Biochemist: The target is a bacterial YgiT-type zinc finger domain-containing protein: MKQCTFCKGTAQEGLSTFTADLGDCIVIIRNVPSHICEQCGETYYTTEVMQQVYRIVQSVRETMSEITVVNYRPAA

The starting nanobody, numbered sequentially along its chain, is: QVQLQESGGGLVQAGGSLRLSCAASGFAVSDHYMGWYRQAPGKEREFVAAIYKDGITEYADSVKGRFTISRDNAKNTVYLQMNSLKPEDTAVYYCAAFIIRRSTAREYWGQGTQVTVSS

The predicted pose of the binder on its target:
Amino acid sequence: MKQCTFCKGTAQEGLSTFTADLGDCIVIIRNVPSHICEQCGETYYTTEVMQQVYRIVQSVRETMSEITVVNYRPAA
Amino acid sequence: QVQLQESGGGLVQAGGSLRLSCAASGFAVSDHYMGWYRQAPGKEREFVAAIYKDGITEYADSVKGRFTISRDNAKNTVYLQMNSLKPEDTAVYYCAAFIIRRSTAREYWGQGTQVTVSS
């Protein structure tokens, strides 16, 4: 049960692939604006990006597909 | 392992107040997105309120100014304070967690608690 406290590397802006496993479907969102740690590879998202990611996830869930792959689009 | 248990629902008259609780186990509520959703009969589940890891809150337009989401990290519990309740707030209210590790997320839901607002 080791708590990760060593992510002291510099996080650089970049794009990442976000995966959500919702149990009844899987949503993959490509090209999500991210901050990625150079040392450990941990990925961080701003609250604005997370709000949009969650909106995308909910809208895709309505299609009832088992797997959906979309590109990130910022809020209008 | 991850569990969410809602409580605090019930019957309340219009204009009244109610406080919902969501007790979490298997993770810390302060580390993740926590939200409240609701579903009225014959309607799709809709967003009500969220609190993000950094403490920023978000509300649906229909509840702004009336509902307040908060959390108590010591009790590992998220709350929804509902004031000035209206009959259209009648629904089953669900607590949700969106738990993210390394760009991968899992979504967890409670069983729901019924809120009924009489006119």

Structural biologist: All structures and outcomes here are computed predictions, with no binding measurements behind them.

Biochemist: What do the binder swaps Y33K and I56N do together?

Structural biologist: The variant is predicted to bind worse than the start. Y33 in CDR1 rests against target Y54, and I56 in CDR2 against target T47, on the same helix. Polar replacements probably weaken that packing, but the variant has no reliable placement from which to read new contacts.

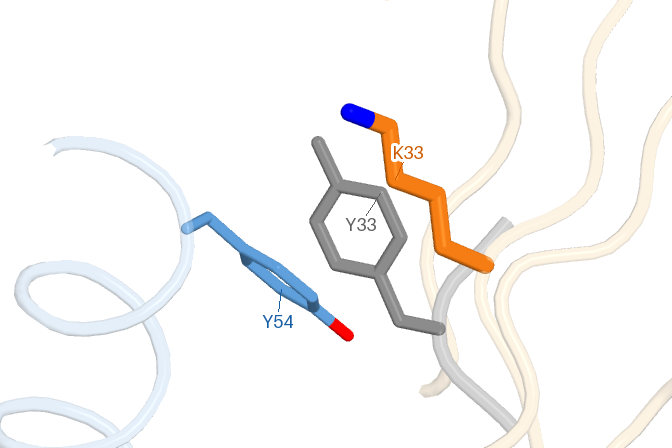
Y33K beside target Y54, with the old side chain gray, the new one orange and the target blue. Here and below, any dashes link polar atoms that lie close in one sampled model; the text follows the consensus of the predictions, so the two can differ.

Biochemist: And D54Y in CDR2?

Structural biologist: It is a poorer predicted binder. The aspartate hydrogen-bonds to target T47, and a bulky ring may not reproduce that bond. Where the tyrosine would sit is uncertain.

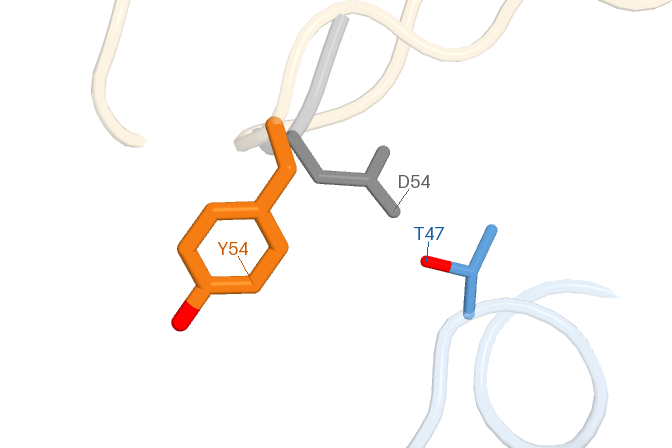
D54Y beside target T47.

Biochemist: What about I56L with I100L?

Structural biologist: The modelled interface deteriorates. Binder I56 touches target T47, while I100 in CDR3 meets target F18 and M50. Leucine is similarly hydrophobic but branches differently, so shape may matter at either site, though no dependable complex emerges.

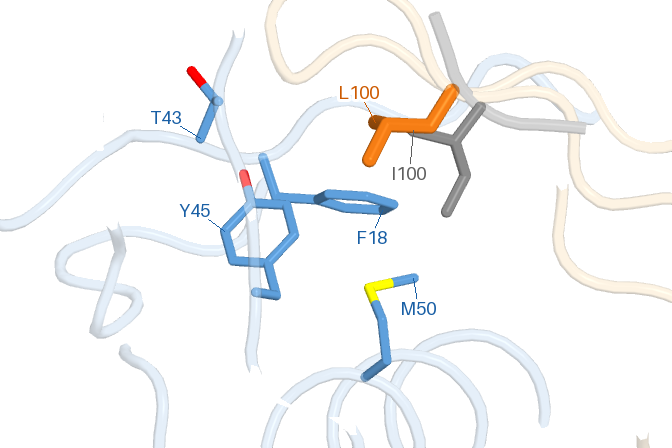
I100L near target F18 and M50.

Biochemist: How do F98Y and S103Y fare in CDR3?

Structural biologist: They are predicted to be deleterious, so the start remains the best design so far. Binder F98 nestles among target F18, A20, M50 and Y54. Binder S103 pairs backbones with target T19 and hydrogen-bonds to T43 and Y45. The new arrangement is unclear, but burying a hydroxyl at 98 or crowding 103 could be costly.

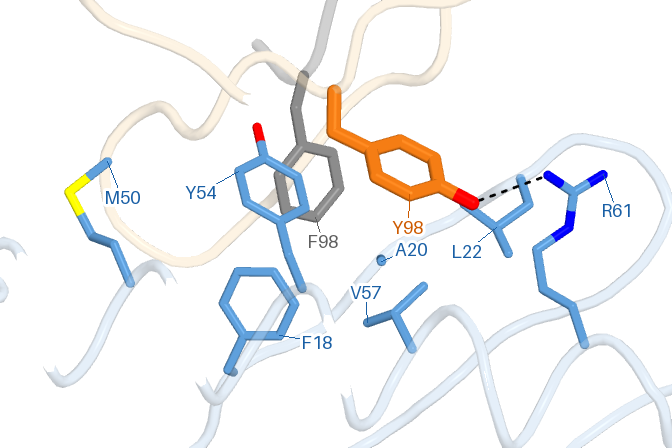
F98Y among target F18, A20, M50 and Y54.

Biochemist: And Y52S with S103T?

Structural biologist: This variant is predicted to bind better and becomes the best design so far. In CDR2, Y52 lies against target T47, M50 and Q51, whereas serine only grazes Q51. T103 keeps the backbone bond to target T19 and trades hydrogen bonds to T43 and Y45 for packing, which suits its extra methyl.

Elsewhere, binder Y33 gains packing and a hydrogen bond to the backbone at target Q51, binder Y37 gains a hydrogen bond to target Q58, and binder I56 leaves target T47. The smaller residue at 52 may let the helix settle differently.

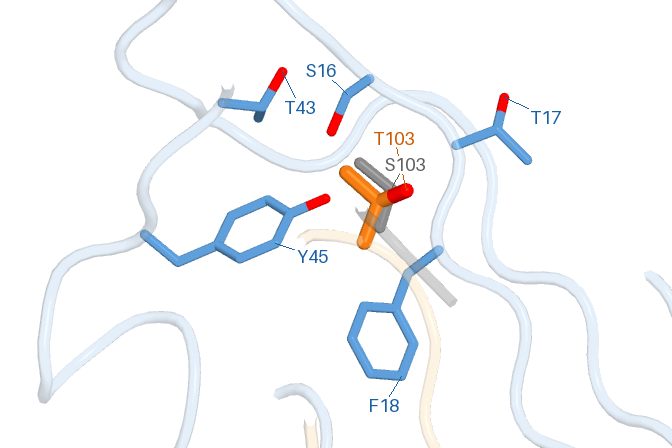
S103T near target T43 and Y45.

Biochemist: What if T103S then restores that serine?

Structural biologist: It is predicted to bind worse, so threonine stays. Serine holds the backbone bond to target T19 and hydrogen-bonds to Y45, but the packing against T43 and Y45 goes, as does binder F98's contact with target L22. This single swap suggests that the methyl itself contributes.

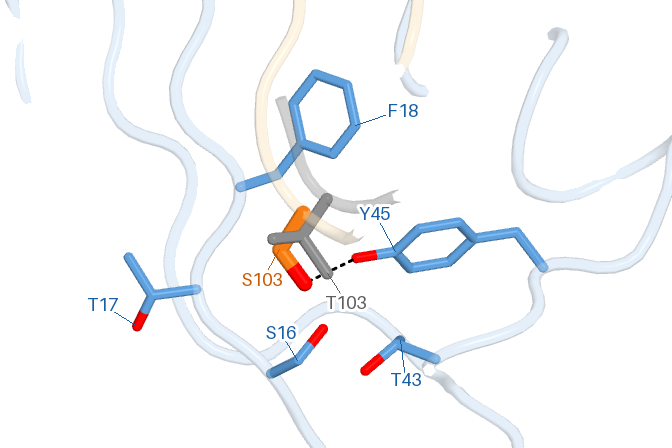
T103S near target T43 and Y45.

Biochemist: How about A50I and T103H?

Structural biologist: The modelled interface deteriorates sharply. A50 in CDR2 sits against target Y54, and binder T103 against target T43 and Y45. Either larger residue might crowd its site, though the binder's position becomes too uncertain to tell.

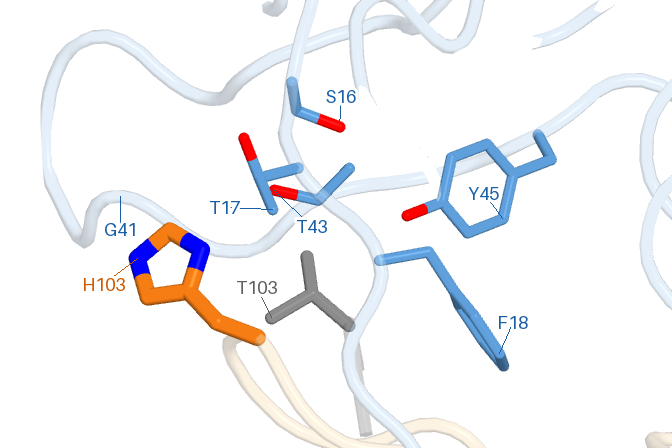
T103H near target F18, T43 and Y45.

Biochemist: What happens with R102G and T103G?

Structural biologist: That is a far poorer predicted binder, with no trustworthy placement. Glycines cannot supply R102's salt bridge to target E42 or T103's packing against target T43 and Y45. Two in a row may also make CDR3 too flexible.

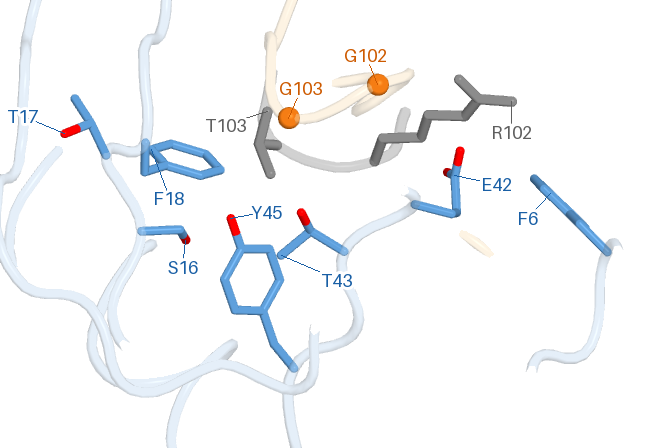
R102G and T103G near target E42, T43 and Y45.

Biochemist: And T103L with T104Y?

Structural biologist: The pair is predicted to be strongly deleterious. Binder T103 pairs with the target strand at T19, while binder T104 only brushes target F18 and T19. Added bulk might disturb the pairing, but the new contacts are unresolved.

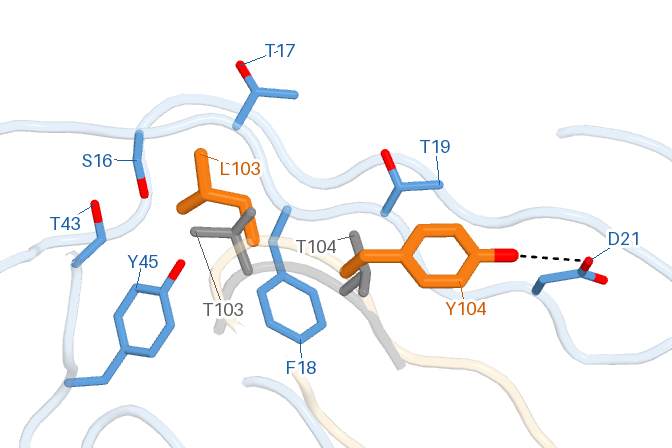
T103L and T104Y near target F18, T19 and T43.

Biochemist: What do D54Q and E107W do?

Structural biologist: The variant is predicted to bind much worse. Binder D54 now has little contact with target T47, but E107 in CDR3 bonds to the backbone of target D21, touches L22 and forms a salt bridge with R61. Losing that charge pair is a plausible cost, although the swaps come together and yield no credible complex.

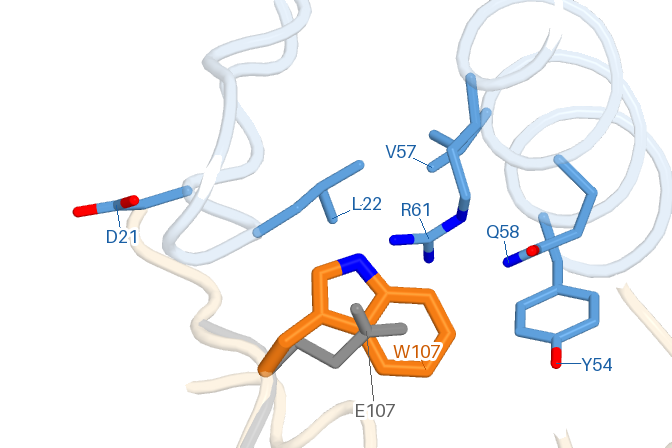
E107W, with the variant laid onto the earlier design's pose, near target D21, L22 and R61.

Biochemist: What about I100V alone?

Structural biologist: The modelled interface improves, making this the best design so far. Valine keeps isoleucine's contacts with target F18 and M50, and binder I56 now reaches target Q51. Unlike the leucine in the earlier pair, valine retains the branch next to the backbone, so it may offer a suitable shape with less bulk.

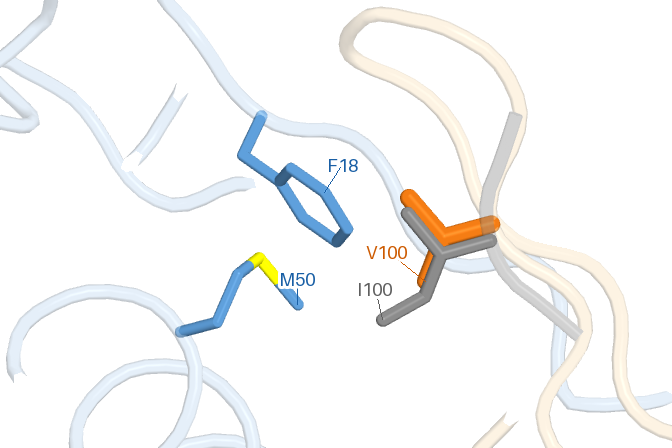
I100V against target F18 and M50.

Biochemist: And Y33K by itself?

Structural biologist: It is predicted to be deleterious. Tyrosine lies against target M50 and Y54 and hydrogen-bonds to the Q51 backbone, while lysine retains only Y54. Binder Y37, A50 and E58 also lose their packing against target Q58, Y54 and R55, respectively. A flexible, charged chain seems to support this helix less well than a ring.

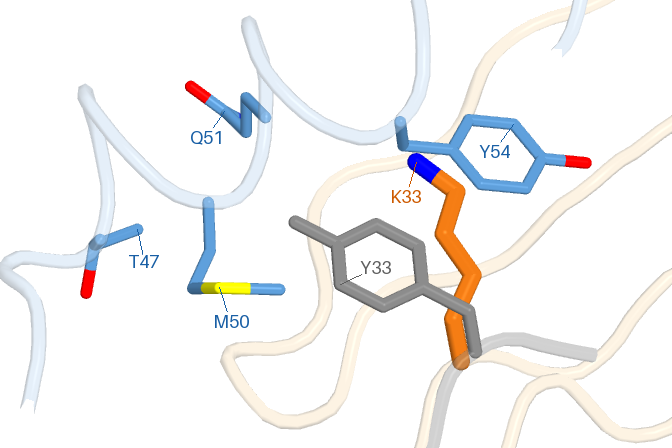
Y33K near target M50, Q51 and Y54.

Biochemist: How does F98Y fare with T103N?

Structural biologist: The result is a much poorer predicted binder. F98 contacts target F18, A20, Y54 and V57, and binder T103 rests on target T43 and Y45. Both swaps add polarity at packing sites, which may be the trouble, but there is no dependable geometry to check.

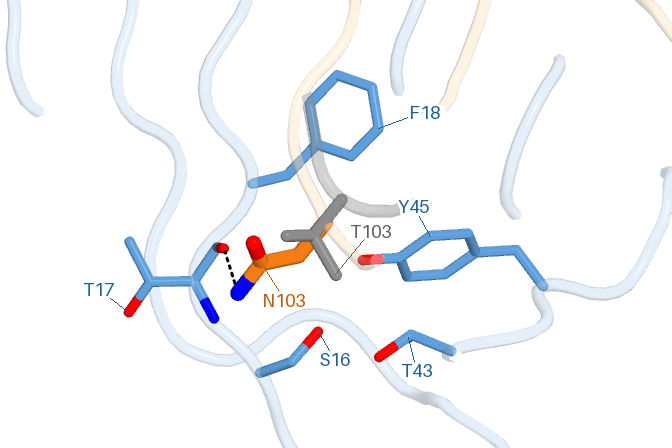
T103N near target T43 and Y45.

Biochemist: And Y33F with R102G?

Structural biologist: Together they are predicted to be beneficial, and both join the best design so far. F33 gives up the hydrogen bond to target Q51's backbone but lies against M50, Q51 and Y54, while binder S52 gains a hydrogen bond to that same Q51. G102 loses the salt bridge to target E42 and only skims F18, T43 and Y45. The tyrosine hydroxyl and that bridge thus seem dispensable, though neither swap can be credited alone.

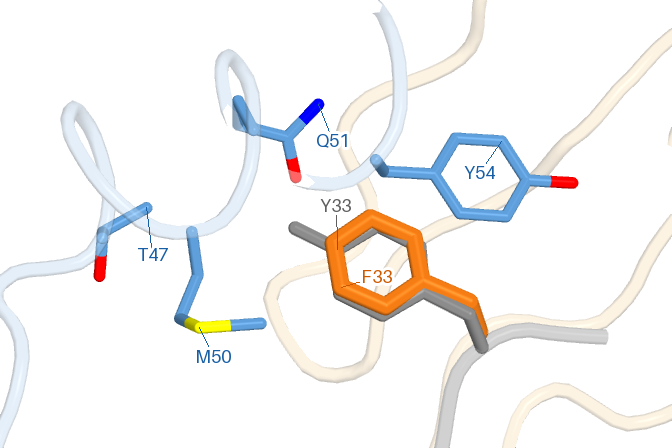
Y33F against target M50, Q51 and Y54.

Biochemist: What about A105M and E107W in CDR3?

Structural biologist: The modelled interface deteriorates greatly. Like alanine, M105 touches target F18 and A20 and makes backbone bonds to T19 and D21. W107 keeps the backbone bond to target D21 and spreads over L22, V57, Q58 and R61, but the salt bridge is gone. Binder S52 also loses its bond to target Q51, and binder E58 and F98 lose packing against target R55 and F18, respectively. The extra bulk may unsettle the wider interface.

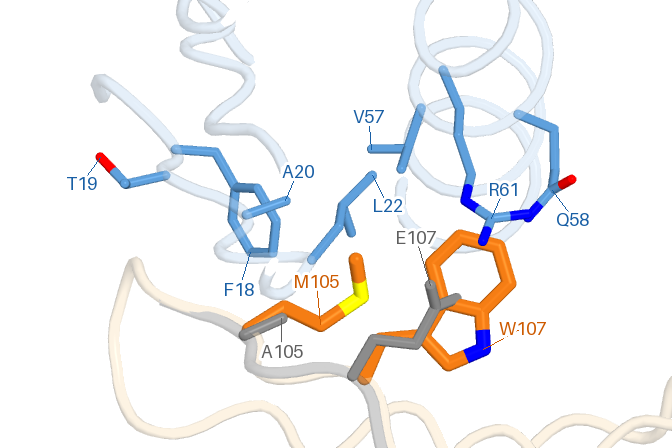
A105M and E107W near target F18, A20, L22 and R61.

Biochemist: What does A105L do alone?

Structural biologist: It is predicted to bind far worse. Alanine fits against target F18 and A20 while its backbone pairs with T19 and D21. Leucine may push the strands apart, though this variant cannot be placed reliably.

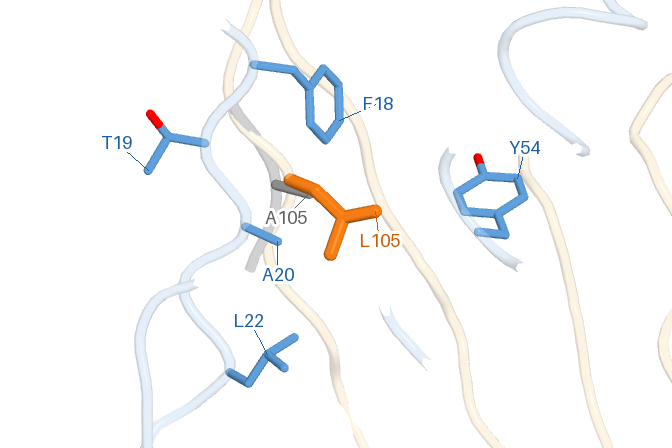
A105L near target F18, T19 and A20.

Biochemist: And R106K next door?

Structural biologist: That swap is predicted to be neutral and is not carried forward. Both residues are positively charged and make only glancing contact with target D21, so little changes.

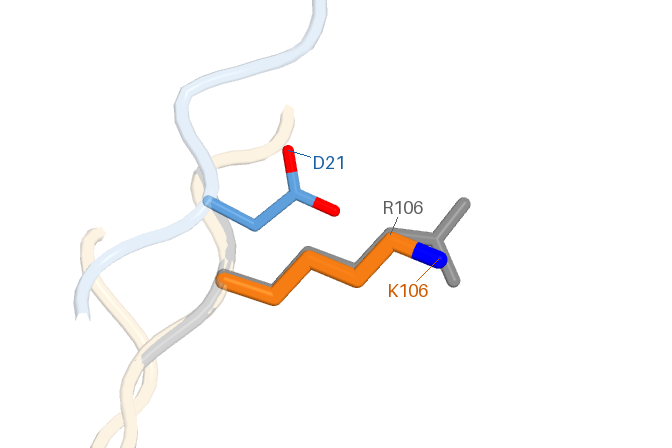
R106K beside target D21.

Biochemist: How about A105I?

Structural biologist: It is predicted to be highly deleterious. Alanine's fit against target F18 and A20 gives way to an uncertain arrangement. As with leucine and methionine, the side chain is probably too large to sit comfortably here.

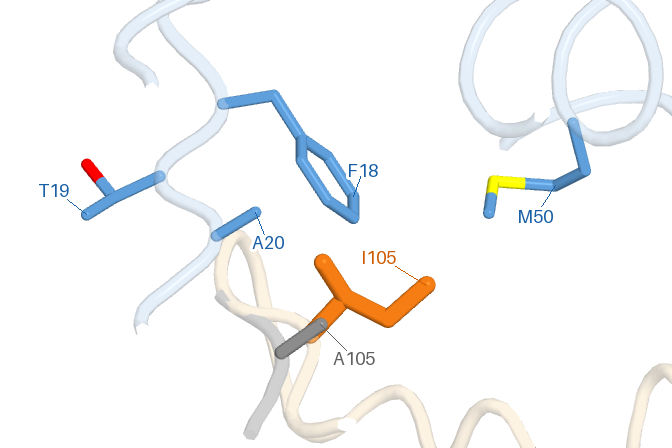
A105I near target F18, A20 and M50.

Biochemist: Which design is best overall?

Structural biologist: The one carrying Y33F, Y52S, I100V, R102G and S103T. It is predicted to bind far better than the start, with a confidently modelled interface: QVQLQESGGGLVQAGGSLRLSCAASGFAVSDHFMGWYRQAPGKEREFVAAISKDGITEYADSVKGRFTISRDNAKNTVYLQMNSLKPEDTAVYYCAAFIVRGTTAREYWGQGTQVTVSS

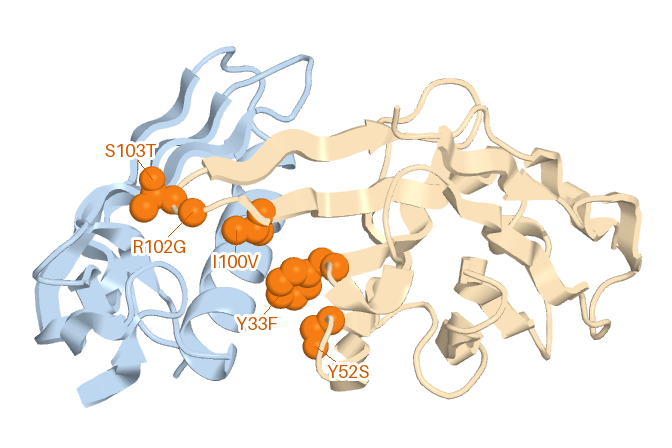
The final complex, with the target pale blue, the binder pale orange and side chains that differ from the start as orange spheres.

Biochemist: So what does this target want from a binder?

Structural biologist: The predictions favor a CDR3 that pairs its backbone with target T19 and D21, using threonine at 103, a small alanine at 105 and glutamate at 107, which also meets target R61. Binder F98 and a compact V100 cover the hydrophobic patch around target F18.

Along the helix, they favor an aromatic ring at binder 33 against target M50, Q51 and Y54, with small residues at binder 50 and 52. Binder D54 hydrogen-bonds to target T47. Binder Y37 bonds to target Y54 and Q58, and binder E58 pairs with target R55, though no swap probes those two.

In the binder, the predictions argue against bulk at 105, lysine at 33, tyrosine at 54 and replacing threonine at 103. Tyrosine at 98, leucine at 100 and tryptophan at 107 also look unfavorable, but only on the evidence of paired swaps.